Scientist: The target is a DUF6968 domain-containing protein from Alphaproteobacteria: MAVSFVQRTFSVDGAEVTCRFFLPEPEQGGHFQCRYEIAWPEGSRFRKAYAVDEVQALLLAMQMAHAELLSERENNGRQVLWLDQRSLGLPIANSIRDLDPGSSF

The starting minibinder is: MRPVIARIDAETTSIVLTDEDGREYRATFPDYTPAELYSPVELRFLAGQAIAEALGAADLRIVEEKPDELRIEI

Backbone model:
């Protein structure tokens, strides 16, 4: 069983969906990867972000997880909330900022 | 504003960016994940990351979205 270092639980159509981020790890060539898991009701999905340092890898993983959650809202019509609000409190990339306009970062 | 075309090549696991001068830049998807496994929102995110890395542009606007192509202004 993998151990995450930070996580957040979302509501997806009323079900609890936990997103877990794992510690960034070094890779060949001096870059870093950051793995994350979203425990969708239909099955957990694991993905990775790669970046030049630990901070960027984690930031990109959070942005990528945010995009994945917003995708379910936009492309599959699921209600995705955090603390009963539509803004998910994750970092948002400029290319998709219109999909979470309440994001502060 | 400068136009950029981002083409998504499902078979090669990458995004190809073409700037206004016709220069091409290639960005491979994380963990070599095939493009078909990403949703439209995820592909938009990945294209934005590729633009930031290749062209240094942080502000961008998506002006047209197709399954295999994004038209972007930076």
């Amino acid at each position: 069983m993998a151990v995450s270092f930070v996580q957040r639980t979302f509501s997806v159509d009323g079900a609890e969906v936990t997103c877990r981020f794992f510690l960034p790890e070094p890779e060949q060539g001096g870059h870093f990867q950051c793995r994350y898991e979203i425990a969708w009701p239909e099955g957990s999905r694991f993905r990775k972000a790669y970046a030049v340092d630990e901070v960027q890898a984690l930031l990109l993983a959070m942005q990528m997880a945010h995009a994945e959650l917003l995708s379910e809202r936009e492309n599959n019509g699921r209600q995705v909330l955090w603390l009963d609000q539509r803004s998910l409190g994750l970092p948002i990339a400029n290319s998709i900022r219109d999909l979470d306009p309440g994001s502060s970062f | 504003m400068r136009p950029v075309i981002a083409r998504i090549d499902a078979e090669t696991t990458s995004i190809v960016l073409t700037d206004e001068d016709g220069r091409e830049y290639r960005a491979t998807f994380p963990d070599y994940t095939p493009a078909e496994l990403y949703s439209p929102v995820e592909l938009r995110f990945l294209a934005g990351q590729a633009i930031a890395e290749a062209l240094g542009a942080a502000d961008l606007r998506i002006v047209e979205e197709k399954p295999d192509e994004l038209r972007i202004e930076i």

All structures and binding effects here are predictions, so experiments might show otherwise.

Is Y to D at binder position 38 likely to make the binder stickier?

Colleague: Yes, it is predicted to be much stickier. Y38, in the first helix, rests against target R47, whereas D38 has no steady partner. Elsewhere, binder Y32 now meets R47 and binder F45 reaches target I96, although packing against target Y50 and A67 is lost. The benefit may come from this resettling. The variant becomes the working design.

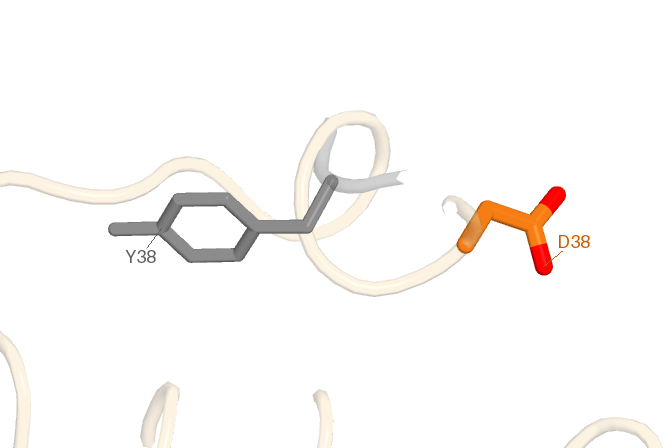
Y to D at position 38, with the old binder overlaid on the new pose, the old side chain gray and the new orange; target residues, otherwise blue, are too distant to appear. Each close-up shows one of several predicted models, with close polar atoms joined by dashes; some don't hold up in repeat predictions, and the text doesn't count them.

Scientist: How would D to E at position 31, with F to D at position 45, change the interaction?

Colleague: It would weaken it greatly, in the prediction, leaving no reliable bound arrangement. Binder loop residue D31 normally hydrogen-bonds to the backbone of target K48, while F45, in the second helix, lies against target Q63, M64, A67, A93 and I96. A charge probably suits that largely nonpolar patch poorly, but the edits cannot be separated.

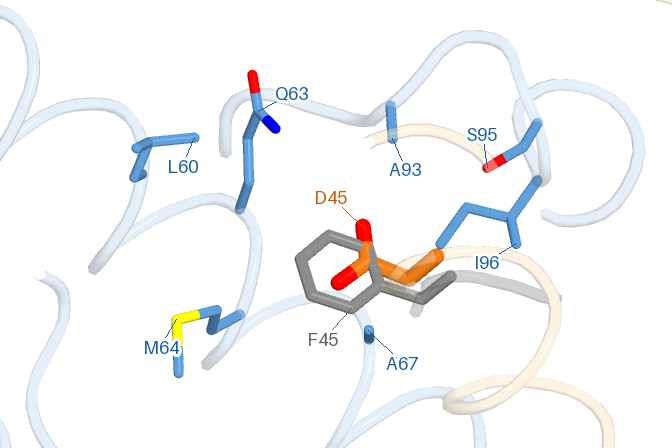
F to D at position 45, with target Q63, M64, A67, A93 and I96.

Scientist: Does R to D at position 44 bring about stronger binding than the working design's?

Colleague: No, predicted binding weakens sharply, and no dependable pose emerges. R44, in the second helix, hydrogen-bonds with target S95, leans on I96 and forms a salt bridge with D98. Aspartate would offer D98 a like charge instead.

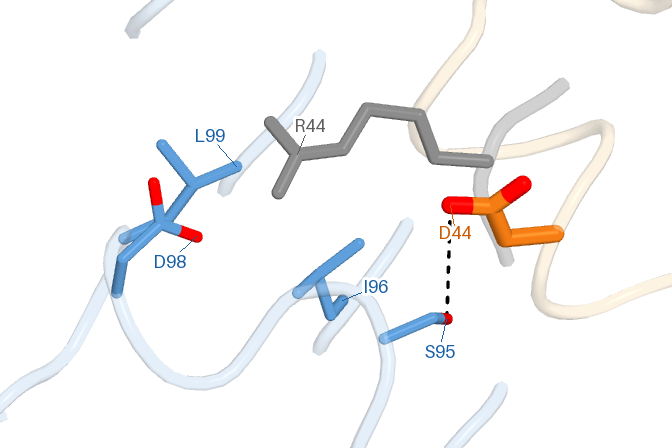
R to D at position 44, with target S95, I96, D98 and L99.

Scientist: Is binding enhanced by S to H at position 39?

Colleague: No, it is predicted to diminish. This loop serine hydrogen-bonds to target S71 and N75, while histidine engages only N75. Binder E42 picks up a hydrogen bond to S71 but loses its salt bridge to target R47, suggesting that the larger ring disturbs its neighbors.

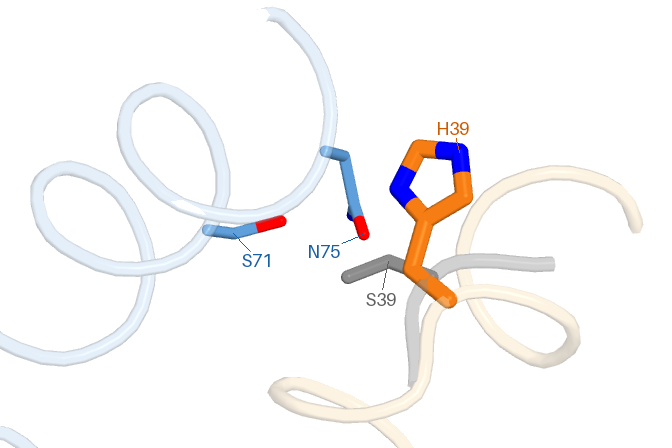
S to H at position 39, with target S71 and N75.

Scientist: Good or bad for binding: V to Y at position 41?

Colleague: Very bad, as modelled. V41, in the second helix, nestles against target L70, S71, E74 and L99. Tyrosine keeps these, adding I96 and a hydrogen bond to the L99 backbone. However, binder F45 loses I96, and binder A58 loses its backbone hydrogen bond to target N94. The extra bulk seems to gain local contacts at the expense of the wider fit.

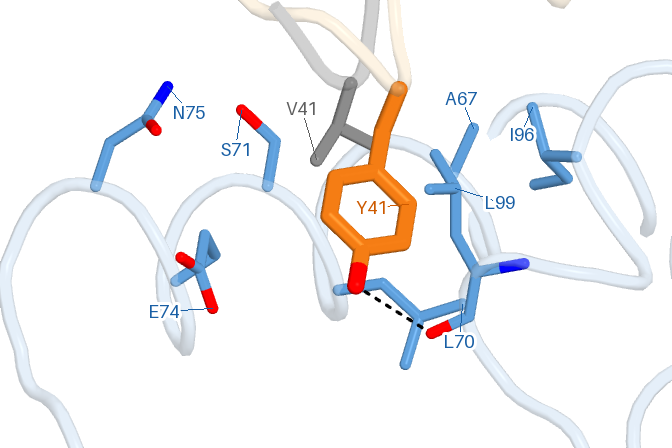
V to Y at position 41, with target L70, S71, E74, I96 and L99.

Scientist: Does Y to D at position 32, with V to K at position 41, retain, exceed or fall short of the working design's binding?

Colleague: It is predicted to fall far short, with no convincing placement. Binder loop residue Y32 ordinarily covers target R47 and M64, and V41 sits by two target leucines. Both edits put charges where side chains pack, so either could be responsible.

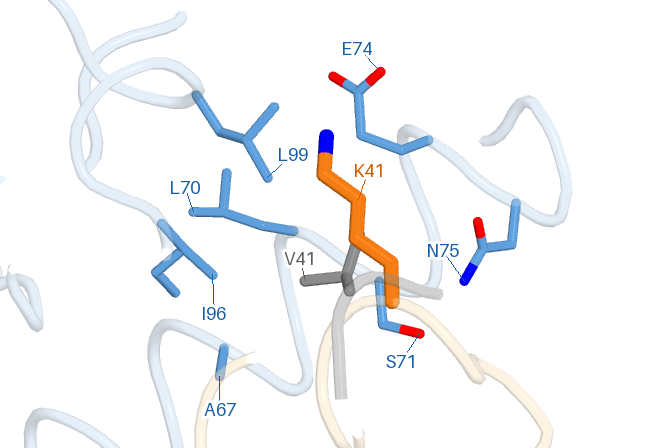
V to K at position 41, overlaid on the earlier pose, with target L70, S71, E74 and L99.

Scientist: Is R to S at position 44, with L to N at position 60, likely to make the binder stickier?

Colleague: No, it is expected to be far less sticky, and its pose is uncertain. Serine cannot replace arginine's salt bridge to target D98, and asparagine makes polar a binder loop residue that rests on target S95. Their individual costs are unresolved.

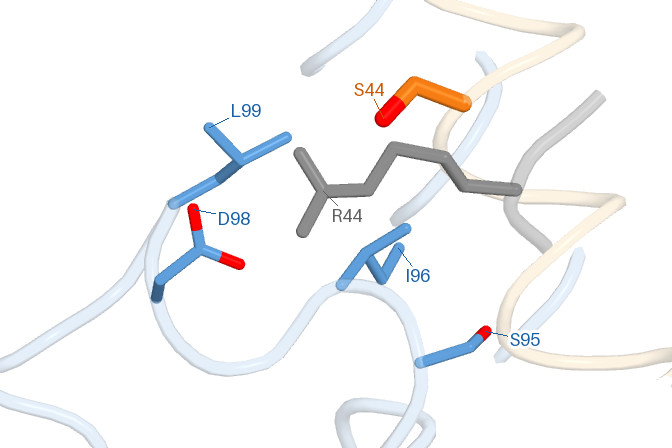
R to S at position 44, overlaid on the earlier pose, with target S95, I96 and D98.

Scientist: How would D to P at position 31, with A to E at position 58, change the interaction?

Colleague: The computed interaction would be much weaker. Both loop positions lose hydrogen bonds: P31 lets go of the target K48 backbone, and E58 only grazes target N94. Proline's rigidity or glutamate's size and charge could be to blame.

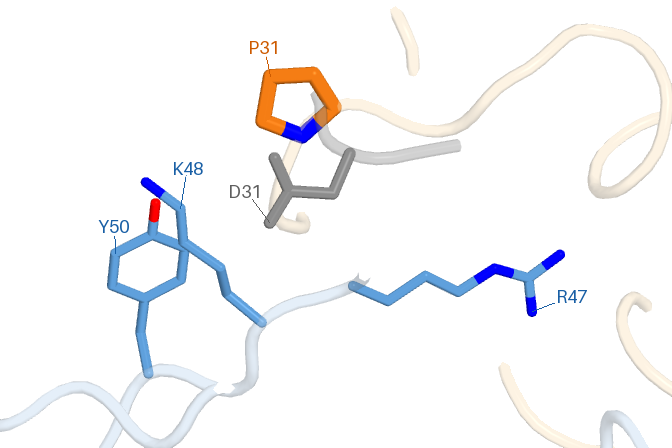
D to P at position 31, with target R47, K48 and Y50.

Scientist: Does R to K at position 44, with G to S at position 48, bring about stronger binding?

Colleague: No, modelled binding weakens. Lysine keeps the backbone hydrogen bond to target S95 and the I96 contact, but loses arginine's side-chain bonds to S95 and D98. S48, a helical turn away, gains a hydrogen bond to S95, while binder A58 releases target N94. Positive charge alone may not suffice at 44, though the second edit clouds that inference.

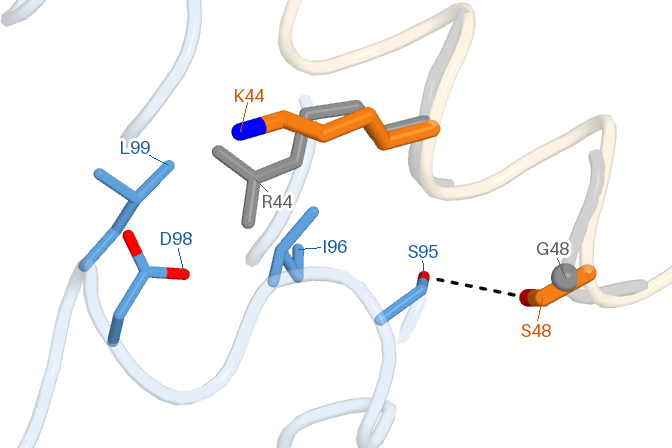
R to K at position 44 and G to S at position 48, with target S95, I96 and D98.

Scientist: Is binding enhanced by E to D at position 36?

Colleague: Yes, predicted binding is enhanced. E36, in the first helix, pairs with target R47 alone, while D36 forms salt bridges with both R45 and R47. The shorter acid apparently places its charge better for these arginines. This edit joins the working design.

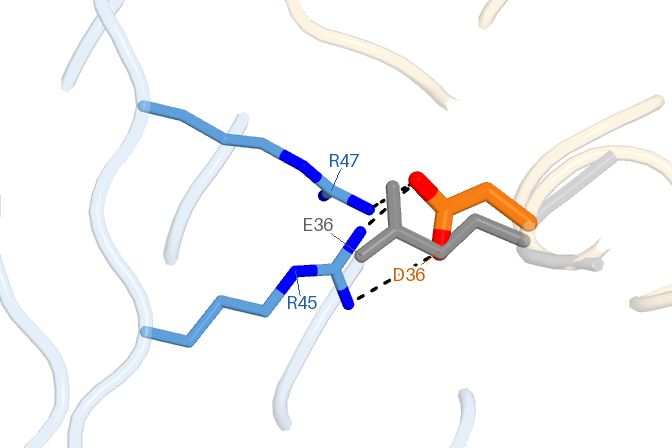
E to D at position 36, with target R45 and R47.

Scientist: Good or bad for binding: E to Y at position 42?

Colleague: Neither, by the prediction. This second-helix residue trades its salt bridge with target R47 for a hydrogen bond, and extends its packing from target S71 to A67 and E68. Gain and loss plausibly cancel, and E42 stays.

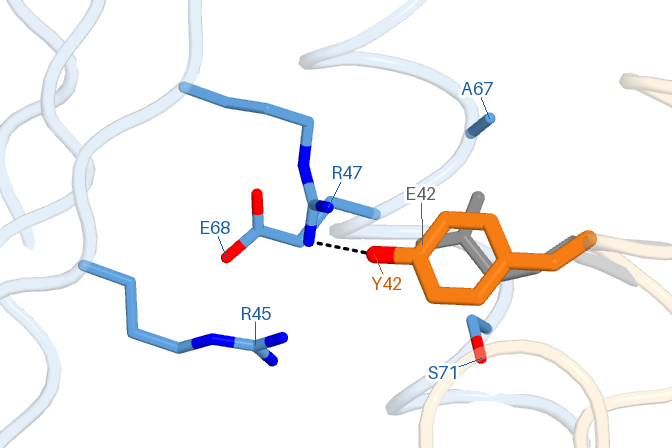
E to Y at position 42, with target R47, A67, E68 and S71.

Scientist: Does E to S at position 53 retain, exceed or fall short of the working design's binding?

Colleague: It is predicted to retain it. Neither side chain at this second-helix position makes lasting contact with the target, which probably explains the indifference. The edit is not kept.

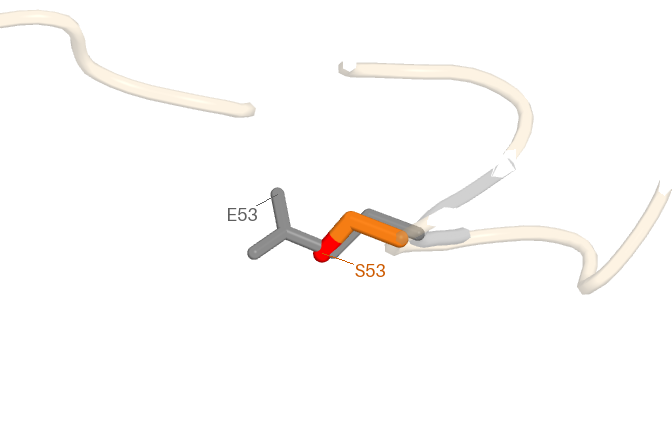
E to S at position 53, with no target residue near enough to draw.

Scientist: Is D to W at position 36, with E to Y at position 42, likely to make the binder stickier?

Colleague: No, it is computed to be much less sticky. Tryptophan lies against target R47 but forfeits the salt bridges to R45 and R47. Y42 touches target A67, E68 and S71 without bonding to R47, and binder Y32 loses R47 too. Since Y42 alone is neutral, losing the acid at 36 looks costly, at least in this pairing.

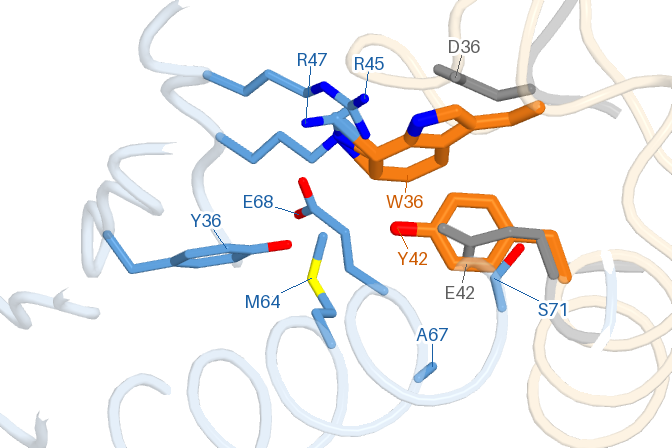
D to W at position 36 and E to Y at position 42, with target R45, R47, A67, E68 and S71.

Scientist: How would L to S at binder position 60 change the interaction?

Colleague: It is expected to weaken it. The loop leucine rests against target S95, while serine has no stable contact, presumably because it is too short.

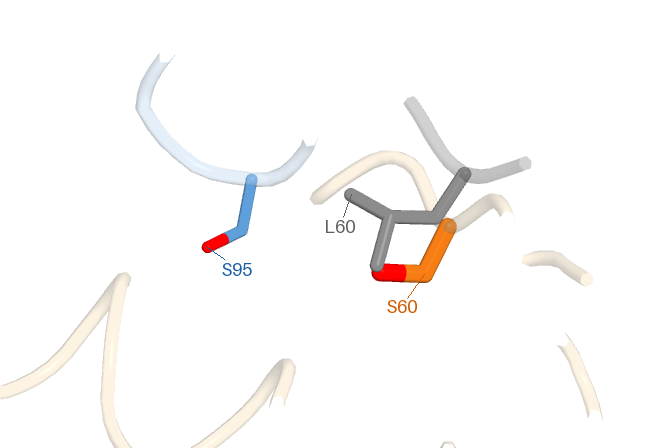
L to S at position 60, with target S95.

Scientist: Does P to Q at position 40, with E to H at position 42, bring about stronger binding?

Colleague: Yes, stronger binding is predicted. Position 40, in the second helix, only brushes target N75 either way. H42 gives up glutamate's contacts with target R47 and S71 and settles against A67. Binder V41 gains target A67 and I96, and the binder D31 backbone hydrogen-bonds to R47. A snugger fit may outweigh the lost salt bridge, but neither edit can take sole credit. Both enter the working design.

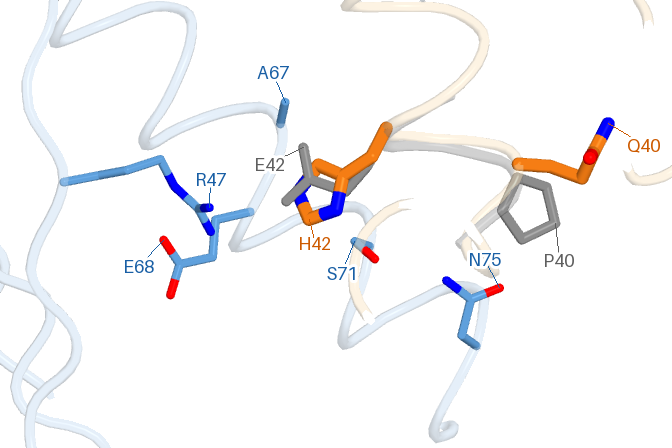
P to Q at position 40 and E to H at position 42, with target R47, A67, S71 and N75.

Scientist: Is binding enhanced by F to L at position 45?

Colleague: No, modelled binding is greatly diminished. Leucine keeps target M64 and A67 but misses Q63, A93 and I96. Binder H42 also loses A67, and binder D31 stops packing against target R47. Being nonpolar seems insufficient without the ring's breadth.

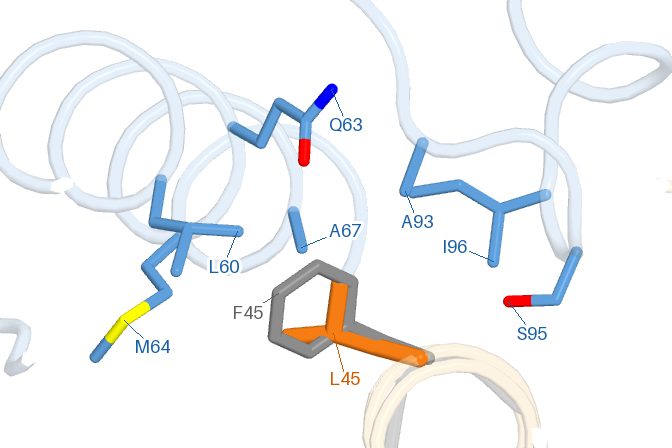
F to L at position 45, with target Q63, M64, A67, A93 and I96.

Scientist: Good or bad for binding: R to A at position 44?

Colleague: Very bad, in the prediction, with no trustworthy pose. Alanine removes the side chain that engages target S95, I96 and D98. It adds no repelling charge, so losing arginine's interactions appears damaging in itself.

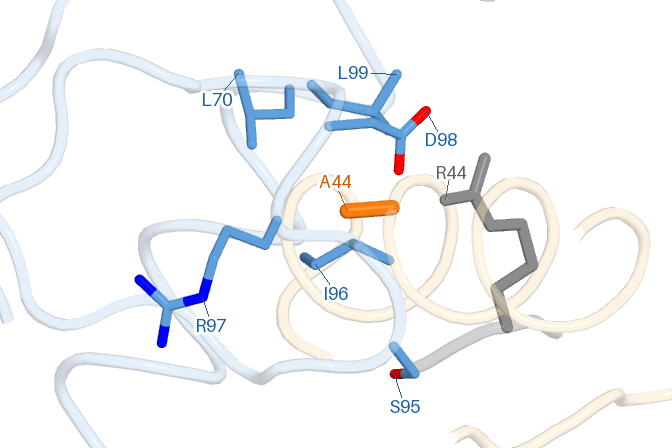
R to A at position 44, overlaid on the earlier pose, with target S95, I96 and D98.

Scientist: Which design comes out best, and what does this target want?

Colleague: The best carries E to D at position 36, Y to D at position 38, P to Q at position 40 and E to H at position 42. It has a confidently modelled interface and is predicted to bind far better than the start: MRPVIARIDAETTSIVLTDEDGREYRATFPDYTPADLDSQVHLRFLAGQAIAEALGAADLRIVEEKPDELRIEI

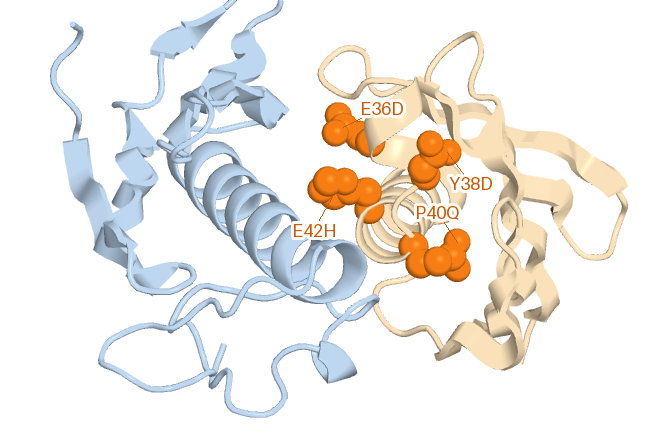
The final complex, with the target pale blue, the binder pale orange and the changed side chains as orange spheres.

The predictions favor a second helix with compact, nonpolar V41 beside target L70 and L99, R44 reaching target S95 and D98, and aromatic F45 spanning the target patch from M64 to I96. Around these, they favor a short acid at 36 facing target R47, aspartate over tyrosine at 38, a small hydrogen-bonding serine at 39, leucine at 60, and Q40 with H42. Binder D31, Y32 and A58 look worth keeping, though their evidence comes from paired edits. The predictions disfavor replacing R44, shrinking F45 or binder L60, and putting bulky rings at 36, 39 or 41. Less certainly, they also argue against charges at 41 or 45.